The starting design is a nanobody modelled against a glutaredoxin domain-containing protein from Peptoniphilus.

Target sequence: MIKLFISSLCPDCPAALDYVKKHGIKVQIIDITSSMKALKFYLKYRDRHPYFKSIKREGKVGVPLFMIDNGRRFYTLEEFSRL

Starting nanobody: QVQLQESGGGLVQAGGSLRLSCAASGSISRFNLMGWYRQAPGKEREFVAGIFRGGGAGYADSVKGRFTISRDNAKNTVYLQMNSLKPEDTAVYYCAVYDYDPDGGIIDVSQILVYWGQGTQVTVSS

Folding the sequences together gives this model.
Amino acid sequence: MIKLFISSLCPDCPAALDYVKKHGIKVQIIDITSSMKALKFYLKYRDRHPYFKSIKREGKVGVPLFMIDNGRRFYTLEEFSRL
Amino acid sequence: QVQLQESGGGLVQAGGSLRLSCAASGSISRFNLMGWYRQAPGKEREFVAGIFRGGGAGYADSVKGRFTISRDNAKNTVYLQMNSLKPEDTAVYYCAVYDYDPDGGIIDVSQILVYWGQGTQVTVSS
Repeated sequence: MIKLFISSLCPDCPAALDYVKKHGIKVQIIDITSSMKALKFYLKYRDRHPYFKSIKREGKVGVPLFMIDNGRRFYTLEEFSRL
Repeated sequence: QVQLQESGGGLVQAGGSLRLSCAASGSISRFNLMGWYRQAPGKEREFVAGIFRGGGAGYADSVKGRFTISRDNAKNTVYLQMNSLKPEDTAVYYCAVYDYDPDGGIIDVSQILVYWGQGTQVTVSS
């Protein structure tokens, strides 16, 4: 199962949304700026998973982000598009 | 449901500027991405720029630094300021709206509704 985290405030997120819609990628989209529930779900991973170490150090939110199987793997849009 | 009206296309010399506008009418949610796509003869339609209602704006690499997208949320209108135009920018430019309702913050991508304008021709002569 693929989840795509986005934010409506994120400049890189329009391209990610276009990519999944254009290529018919079966994903669940989580807009972290749409509700507190969506934000808390994302933060569960962002606060704890080693993938986010450099993202947190740089003060970035970390979206857009593809998550496979609830945290087994993470990909940026660039990395995901190469698969 | 949602109707899109584009304006601002035309013929311009290389290095020139154009400003495209697209007004959306009808019922759209507060969670939408408005954007511009273009299609040159013999090519597939490609993403140019998009902007969420919240202000997040993104661009294709080929137009970064030359094009600026903006929107007026009160008028549901998106604008594309195109500067330093090149012959490669010649295409039909389409306005698009991706409309989604993130009920509970999670949506299936198939639930995103997409609306297209009729297109406006931009021709950049060398």

Every structure described here, and every gain, loss or lack of change, is computed rather than measured. Residues are numbered sequentially along each chain, not by an antibody scheme.

The nanobody lies against a target helix carrying P14, L17, D18 and K21, which it meets with L33 of CDR1, F52 of CDR2, Y98 of CDR3 and framework residues Y37 and F47. Further along CDR3, I107 and V109 form backbone hydrogen bonds with I29 and V27, along a target strand and the loop preceding it. In CDR2, G56 pairs its backbone with that of target S8.

The first trial combines F52->T, G54->A, G56->A and I107->V, and its main result is a weaker predicted interaction. Threonine leaves the phenylalanine's site on target S8, C13, P14 and L17 for L9, C10 and P11, while binder A56 lacks the backbone bond to target S8. Binder Y37 also loses its bond to target D18, suggesting a shifted pose, though no single substitution can be blamed.

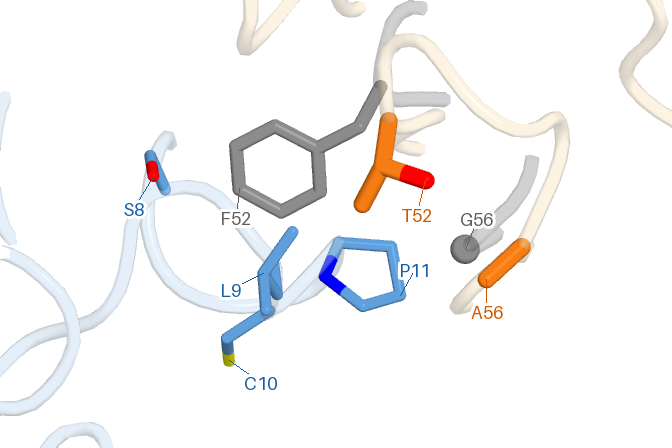
F52->T and G56->A near target S8, L9, C10 and P11, with the old binder laid onto the new pose (old side chains gray, new ones orange, target blue). Throughout, dashed lines are the polar contacts of just the one model drawn; the text follows the consensus of the predictions, so the two can differ.

With L33->I, G58->H, Y98->F and G105->H, the predicted interaction is severely undermined, and no reliable pose emerges. Phenylalanine lacks the hydroxyl with which binder Y98 presumably bonds to target D18, and histidines may crowd sites where glycines just reach the target.

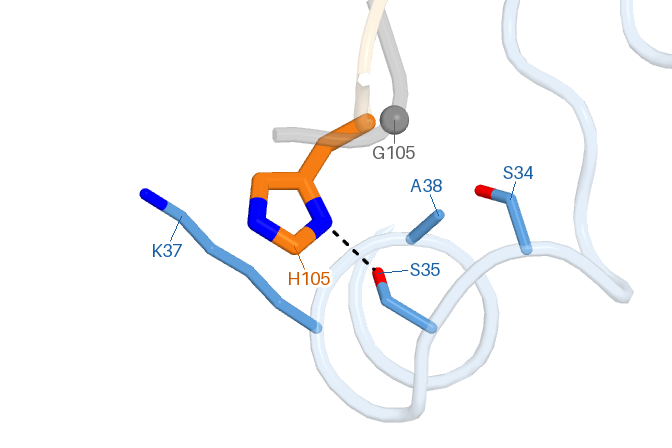
G105->H beside target S34, S35, K37 and A38.

For G55->Y, G58->W, V109->Y and S110->K, the computed call is far worse. Binder V109 normally nestles among target V20, K21, V27 and I29, where tyrosine may not fit, and CDR2 acquires large rings at the same time. Without a dependable pose, crowding remains an inference.

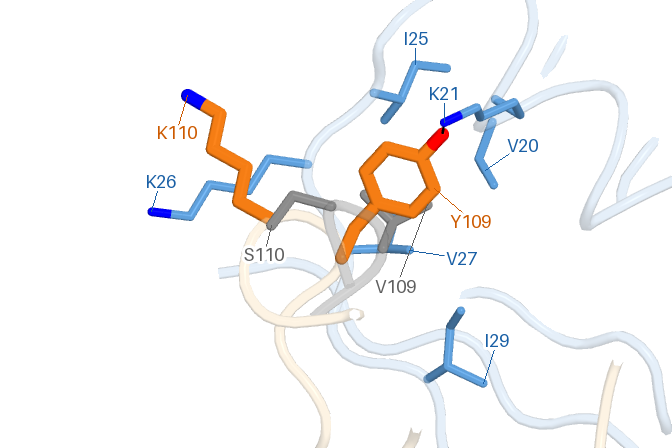
V109->Y and S110->K with target V20, K21, I25, K26, V27 and I29.

The thing to know about G50->S and I107->Y is that together they weaken predicted binding. Serine still grazes target P14, and tyrosine keeps the backbone bond and packing with target I29. The cost may lie elsewhere: despite new contacts with target S35 and A38, binder F47, Y100 and P102 lose their holds on target P14, D31 and S34, respectively.

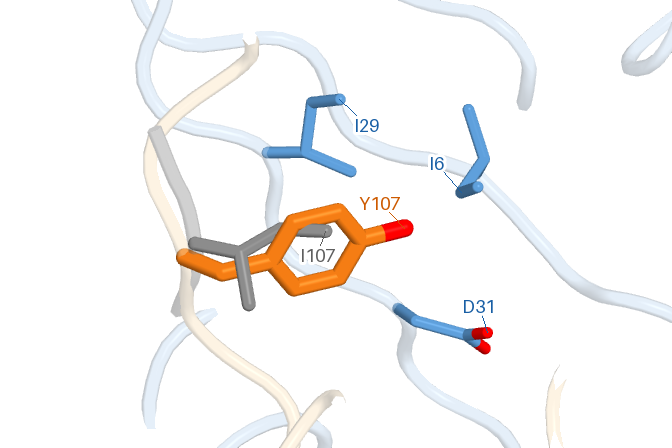
I107->Y with target I6, I29 and D31.

Owing to G50->R alone, the modelled interaction is so badly undermined that the nanobody cannot be placed with confidence. The glycine lies at the edge of target P14, and a long, charged side chain probably has no room against that nonpolar ring.

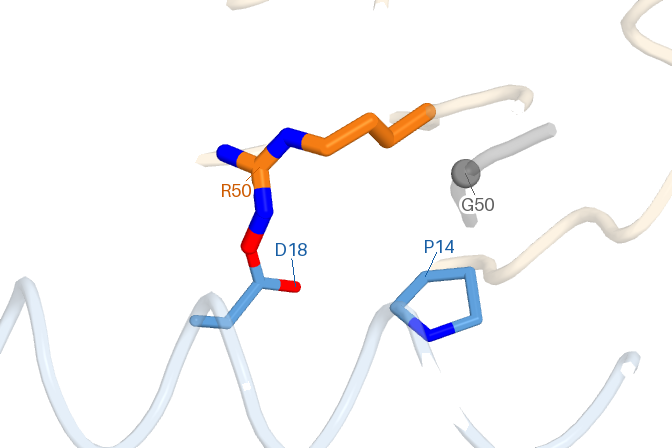
G50->R near target P14 and D18.

The next trial joins L33->Y, A57->T, G105->S and D108->T, and the prediction is much worse, with no settled pose. Tyrosine may overfill the leucine's place against target P14 and L17, although the other substitutions could matter as much.

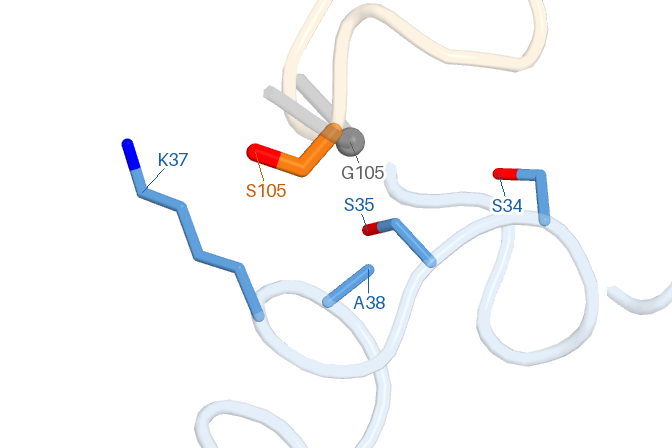
G105->S near target S34, S35, K37 and A38.

What matters about F52->T with Y98->R is that the pair greatly weakens the predicted interaction, leaving the pose uncertain. Both aromatic rings had covered target L17, and arginine would bring a positive charge near target K21, so lost packing and repulsion are plausible causes.

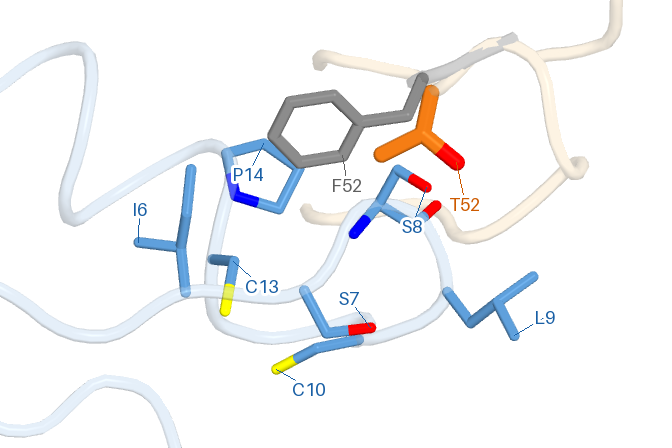
F52->T, with the variant laid onto the earlier pose, among target I6, S7, S8, L9, C10, C13 and P14.

Through F31->Y, R53->S, Y98->D and P102->L, the predicted interaction is reinforced. Aspartate gives up the tyrosine's contacts with target L17 and D18 but forms a salt bridge with K21. Leucine rests on target D31, whereas proline touched S34. Binder Y31 stays on target S34, and position 53 makes no lasting contact in either form. Nearby, binder G104 gains a backbone hydrogen bond to target S35, while binder Y100 and V109 release target D31 and K21, respectively. Charge pairing and a reseated CDR3 may both contribute, and all four substitutions pass into the current lead, which replaces the starting design.

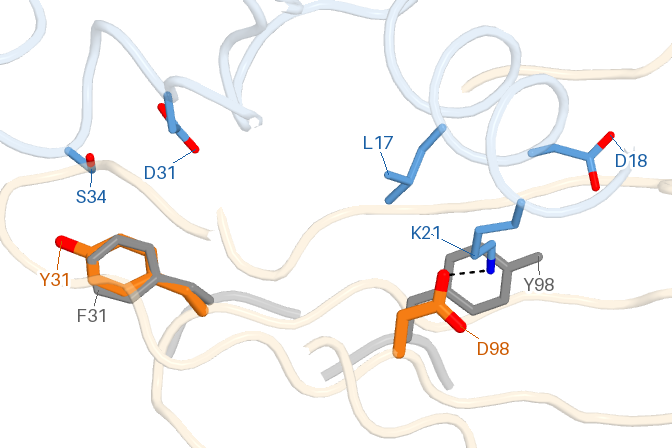
Y98->D and F31->Y with target L17, D18, K21, D31 and S34.

For I107->V on its own, the computed call is better, and the current lead takes it up. Valine keeps the same backbone bond and packing with target I29, so the local contacts do not explain the gain, although binder G55 acquires a backbone bond to target S8. The same substitution belonged to the losing first trial, a reminder that a group's outcome need not apply to each member.

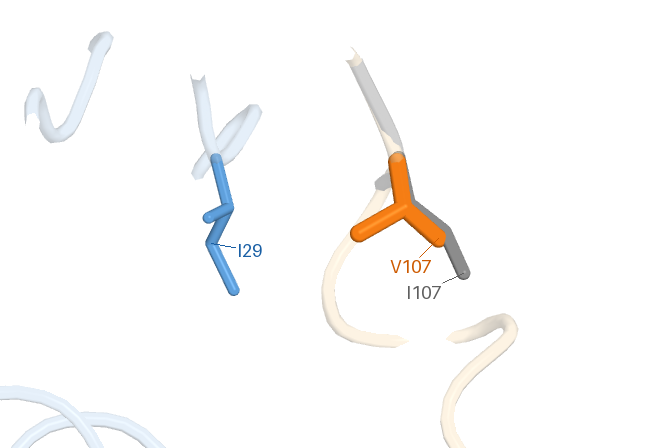
I107->V against target I29.

The point about L33->P and A57->P is that they sharply weaken predicted binding, and no trustworthy pose remains. The leucine that covered target P14 and L17 is gone, and position 57 borders target C10, P11 and P14. Proline restricts the backbone and removes its amide hydrogen, which could distort either site.

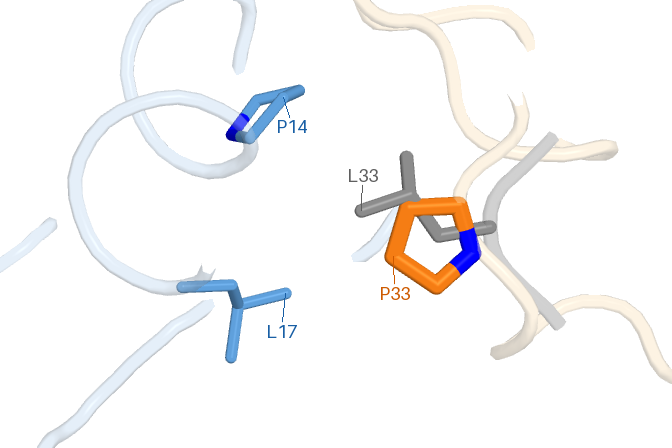
L33->P beside target P14 and L17.

With D98->N and V114->T, the modelled interaction is reinforced, and both join the current lead. Asparagine forfeits the salt bridge to target K21 and settles against L17. Threonine hydrogen-bonds to that lysine, which valine only brushed, and binder V109 and I112 close around it, the latter adding a backbone hydrogen bond. Binder G55 loses its bond to target S8. Neutral polar partners and packing thus seem able to replace a charge pair, though neither substitution is tested alone.

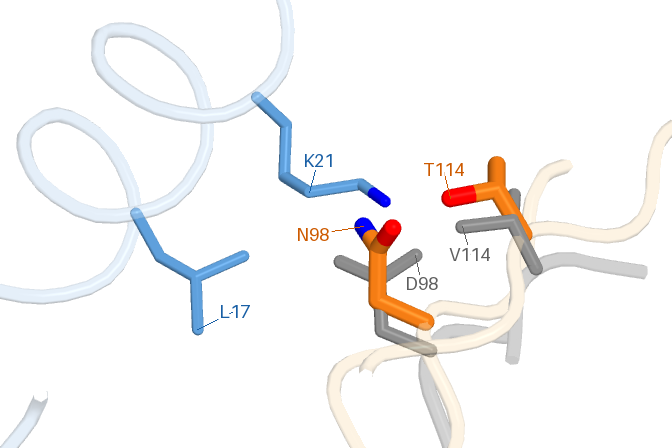
D98->N and V114->T with target L17 and K21.

For G105->K, the predicted verdict is far worse. The glycine makes a backbone bond with target D31, whereas lysine merely grazes target I29. Binder G104 also loses its bond to target S35, and binder V107 its packing on target I29. This stretch of CDR3 probably needs glycine's small size or flexibility to lie close.

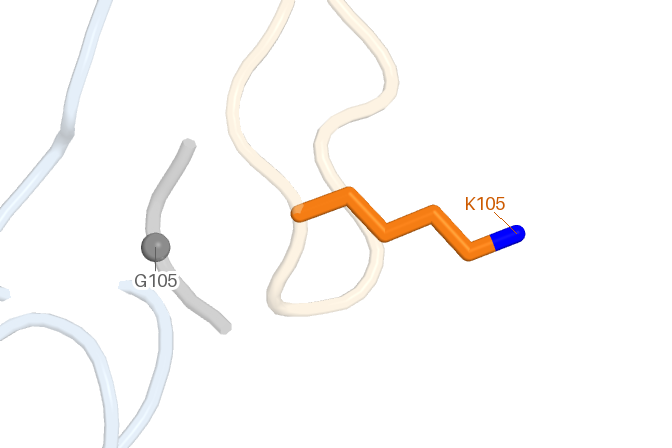
G105->K, with the old binder laid onto the new pose.

The main finding for G56->Y with G58->M is a much weaker predicted interaction and no reliable placement. Binder G56 had bonded to the backbone of target S8, and binder G58 had skimmed target P11 and P14. Large side chains may prevent so close an approach.

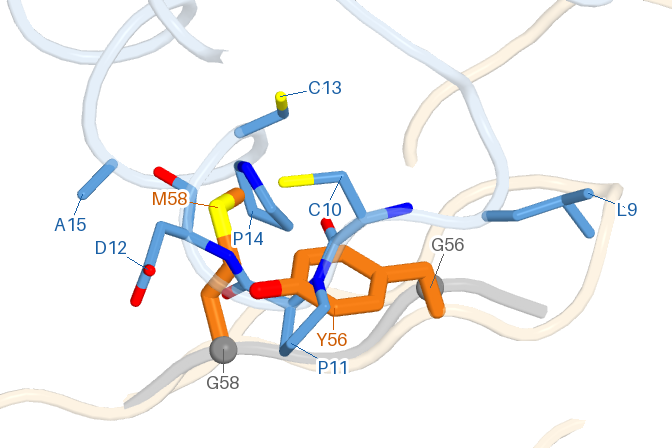
G56->Y and G58->M, with the variant laid onto the earlier pose, beside target L9 through A15.

Because of F52->Q and V109->W, the computed interaction is heavily undermined, and the pose becomes doubtful. Polar glutamine replaces a ring seated on target I6, S8, C13, P14 and L17, a largely nonpolar patch. Tryptophan may also be too big for the valine's site among target K21, K26, V27 and I29.

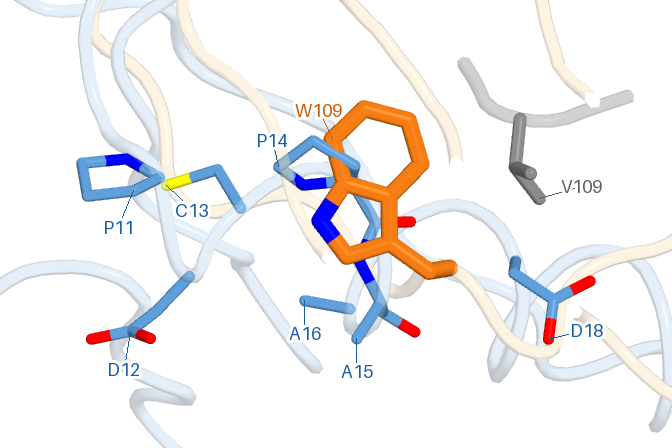
V109->W, with the variant laid onto the earlier pose, and target P11 through A16 and D18.

On G56->L, G104->L, V107->L and V109->Y, the prediction comes out far worse. Each original residue makes a hydrogen bond through its backbone, to target S8, S35, I29 and V27, respectively. Bulkier side chains could push these partners apart, but there is no credible pose to confirm it.

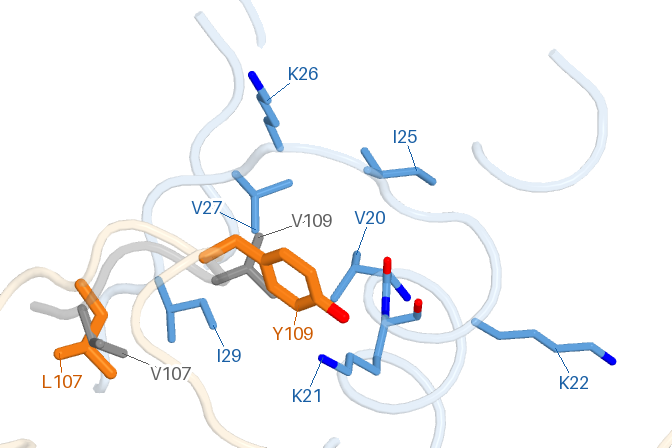
V109->Y and V107->L with target V20, K21, K22, I25, K26, V27 and I29.

The thing to note about G58->F is that it greatly weakens predicted binding by itself, leaving no convincing pose. The glycine's light contact with target P11 and P14 may therefore reflect a tight space. This reading also fits the histidine, tryptophan and methionine tried here in combinations.

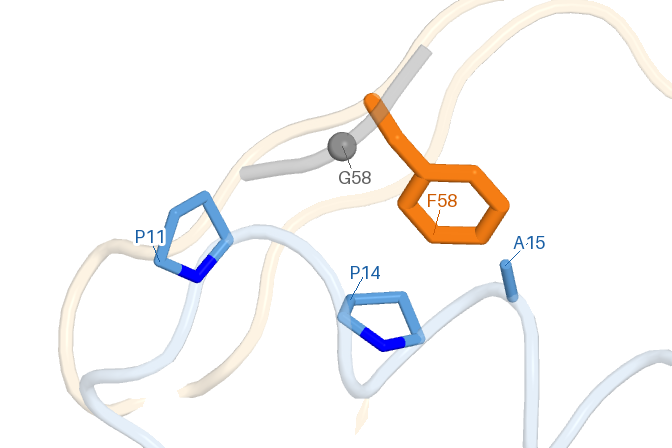
G58->F near target P11, P14 and A15.

With L33->Q and G56->R, the modelled interaction is strongly undermined, and the complex has no well-defined arrangement. Glutamine puts a polar amide where leucine met nonpolar target P14 and L17, while arginine may disturb the backbone pairing with target S8.

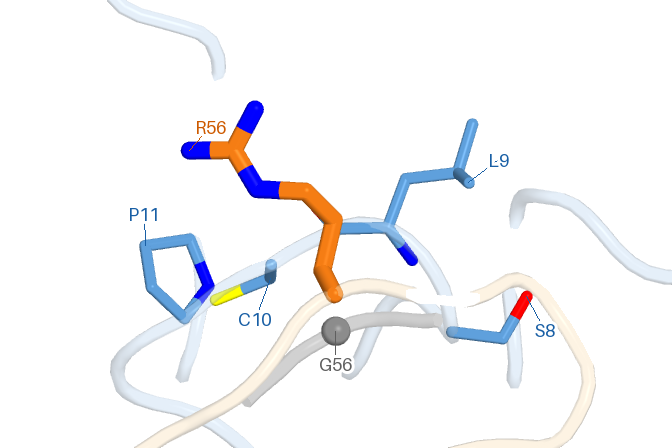
G56->R beside target S8, L9, C10 and P11.

For I106->V, the computed call is essentially no difference. Either side chain rests on target Q28 and I30, suggesting that isoleucine's extra carbon adds little. The current lead keeps isoleucine.

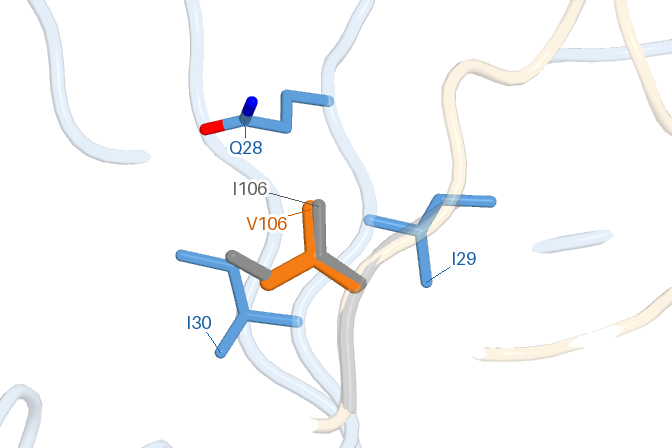
I106->V with target Q28, I29 and I30.

What emerges from S53->R, L102->P, V107->I and T114->V, each a return to the starting residue, is a far weaker predicted interaction. Proline loses the packing on target D31, isoleucine retains only the backbone bond to target I29, and valine cannot make threonine's hydrogen bond to target K21. Binder N98 and V109 also slip from target L17 and K21, while position 53 still has no stable contact. The losses support the earlier substitutions as a group.

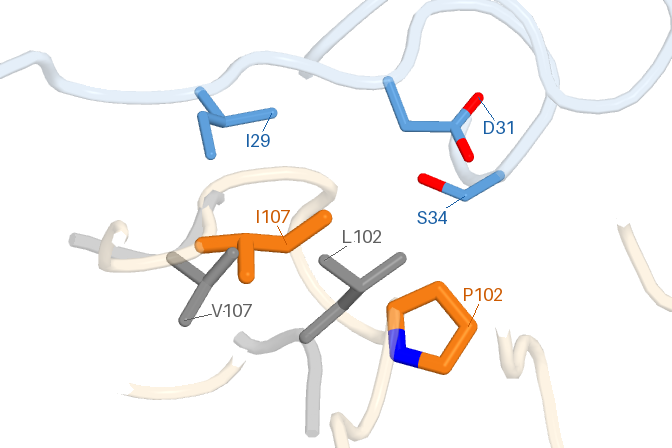
V107->I and L102->P with target I29, D31 and S34.

The best design overall is the lead reached in the eleventh trial, carrying F31->Y, R53->S, Y98->N, P102->L, I107->V and V114->T. It is predicted to be far better than the start, and its interface is modelled with confidence.

Final nanobody: QVQLQESGGGLVQAGGSLRLSCAASGSISRYNLMGWYRQAPGKEREFVAGIFSGGGAGYADSVKGRFTISRDNAKNTVYLQMNSLKPEDTAVYYCAVNDYDLDGGIVDVSQILTYWGQGTQVTVSS

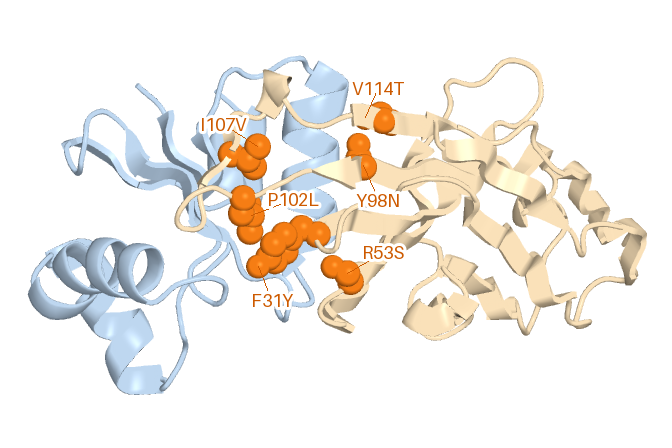
The whole final complex, with the target pale blue, the binder pale orange and side chains that differ from the start as orange spheres.

Against this target, the predictions favor a binder that covers the helix with nonpolar side chains and pairs CDR3 with the neighbouring strand. On the helix, that means binder L33 and aromatic F52 over target P14 and L17, supported by F47 and by Y37 bonding to target D18. Along the strand, it means compact, branched residues: valine at binder positions 107 and 109, and isoleucine or valine at 106. Binder T114 bonding to target K21, N98 against target L17 and L102 on target D31 are favored too, although their evidence comes from combined substitutions.

The predictions disfavor large side chains in place of binder G50, G58 and G105, each shown by a single substitution, and probably of G56 and G104 as well. Combinations that replace binder L33 or F52, or put an aromatic ring at 109, also fare consistently poorly. The favored designs keep these glycines and the nonpolar cover intact while refining how CDR3 fits around target K21, I29 and D31.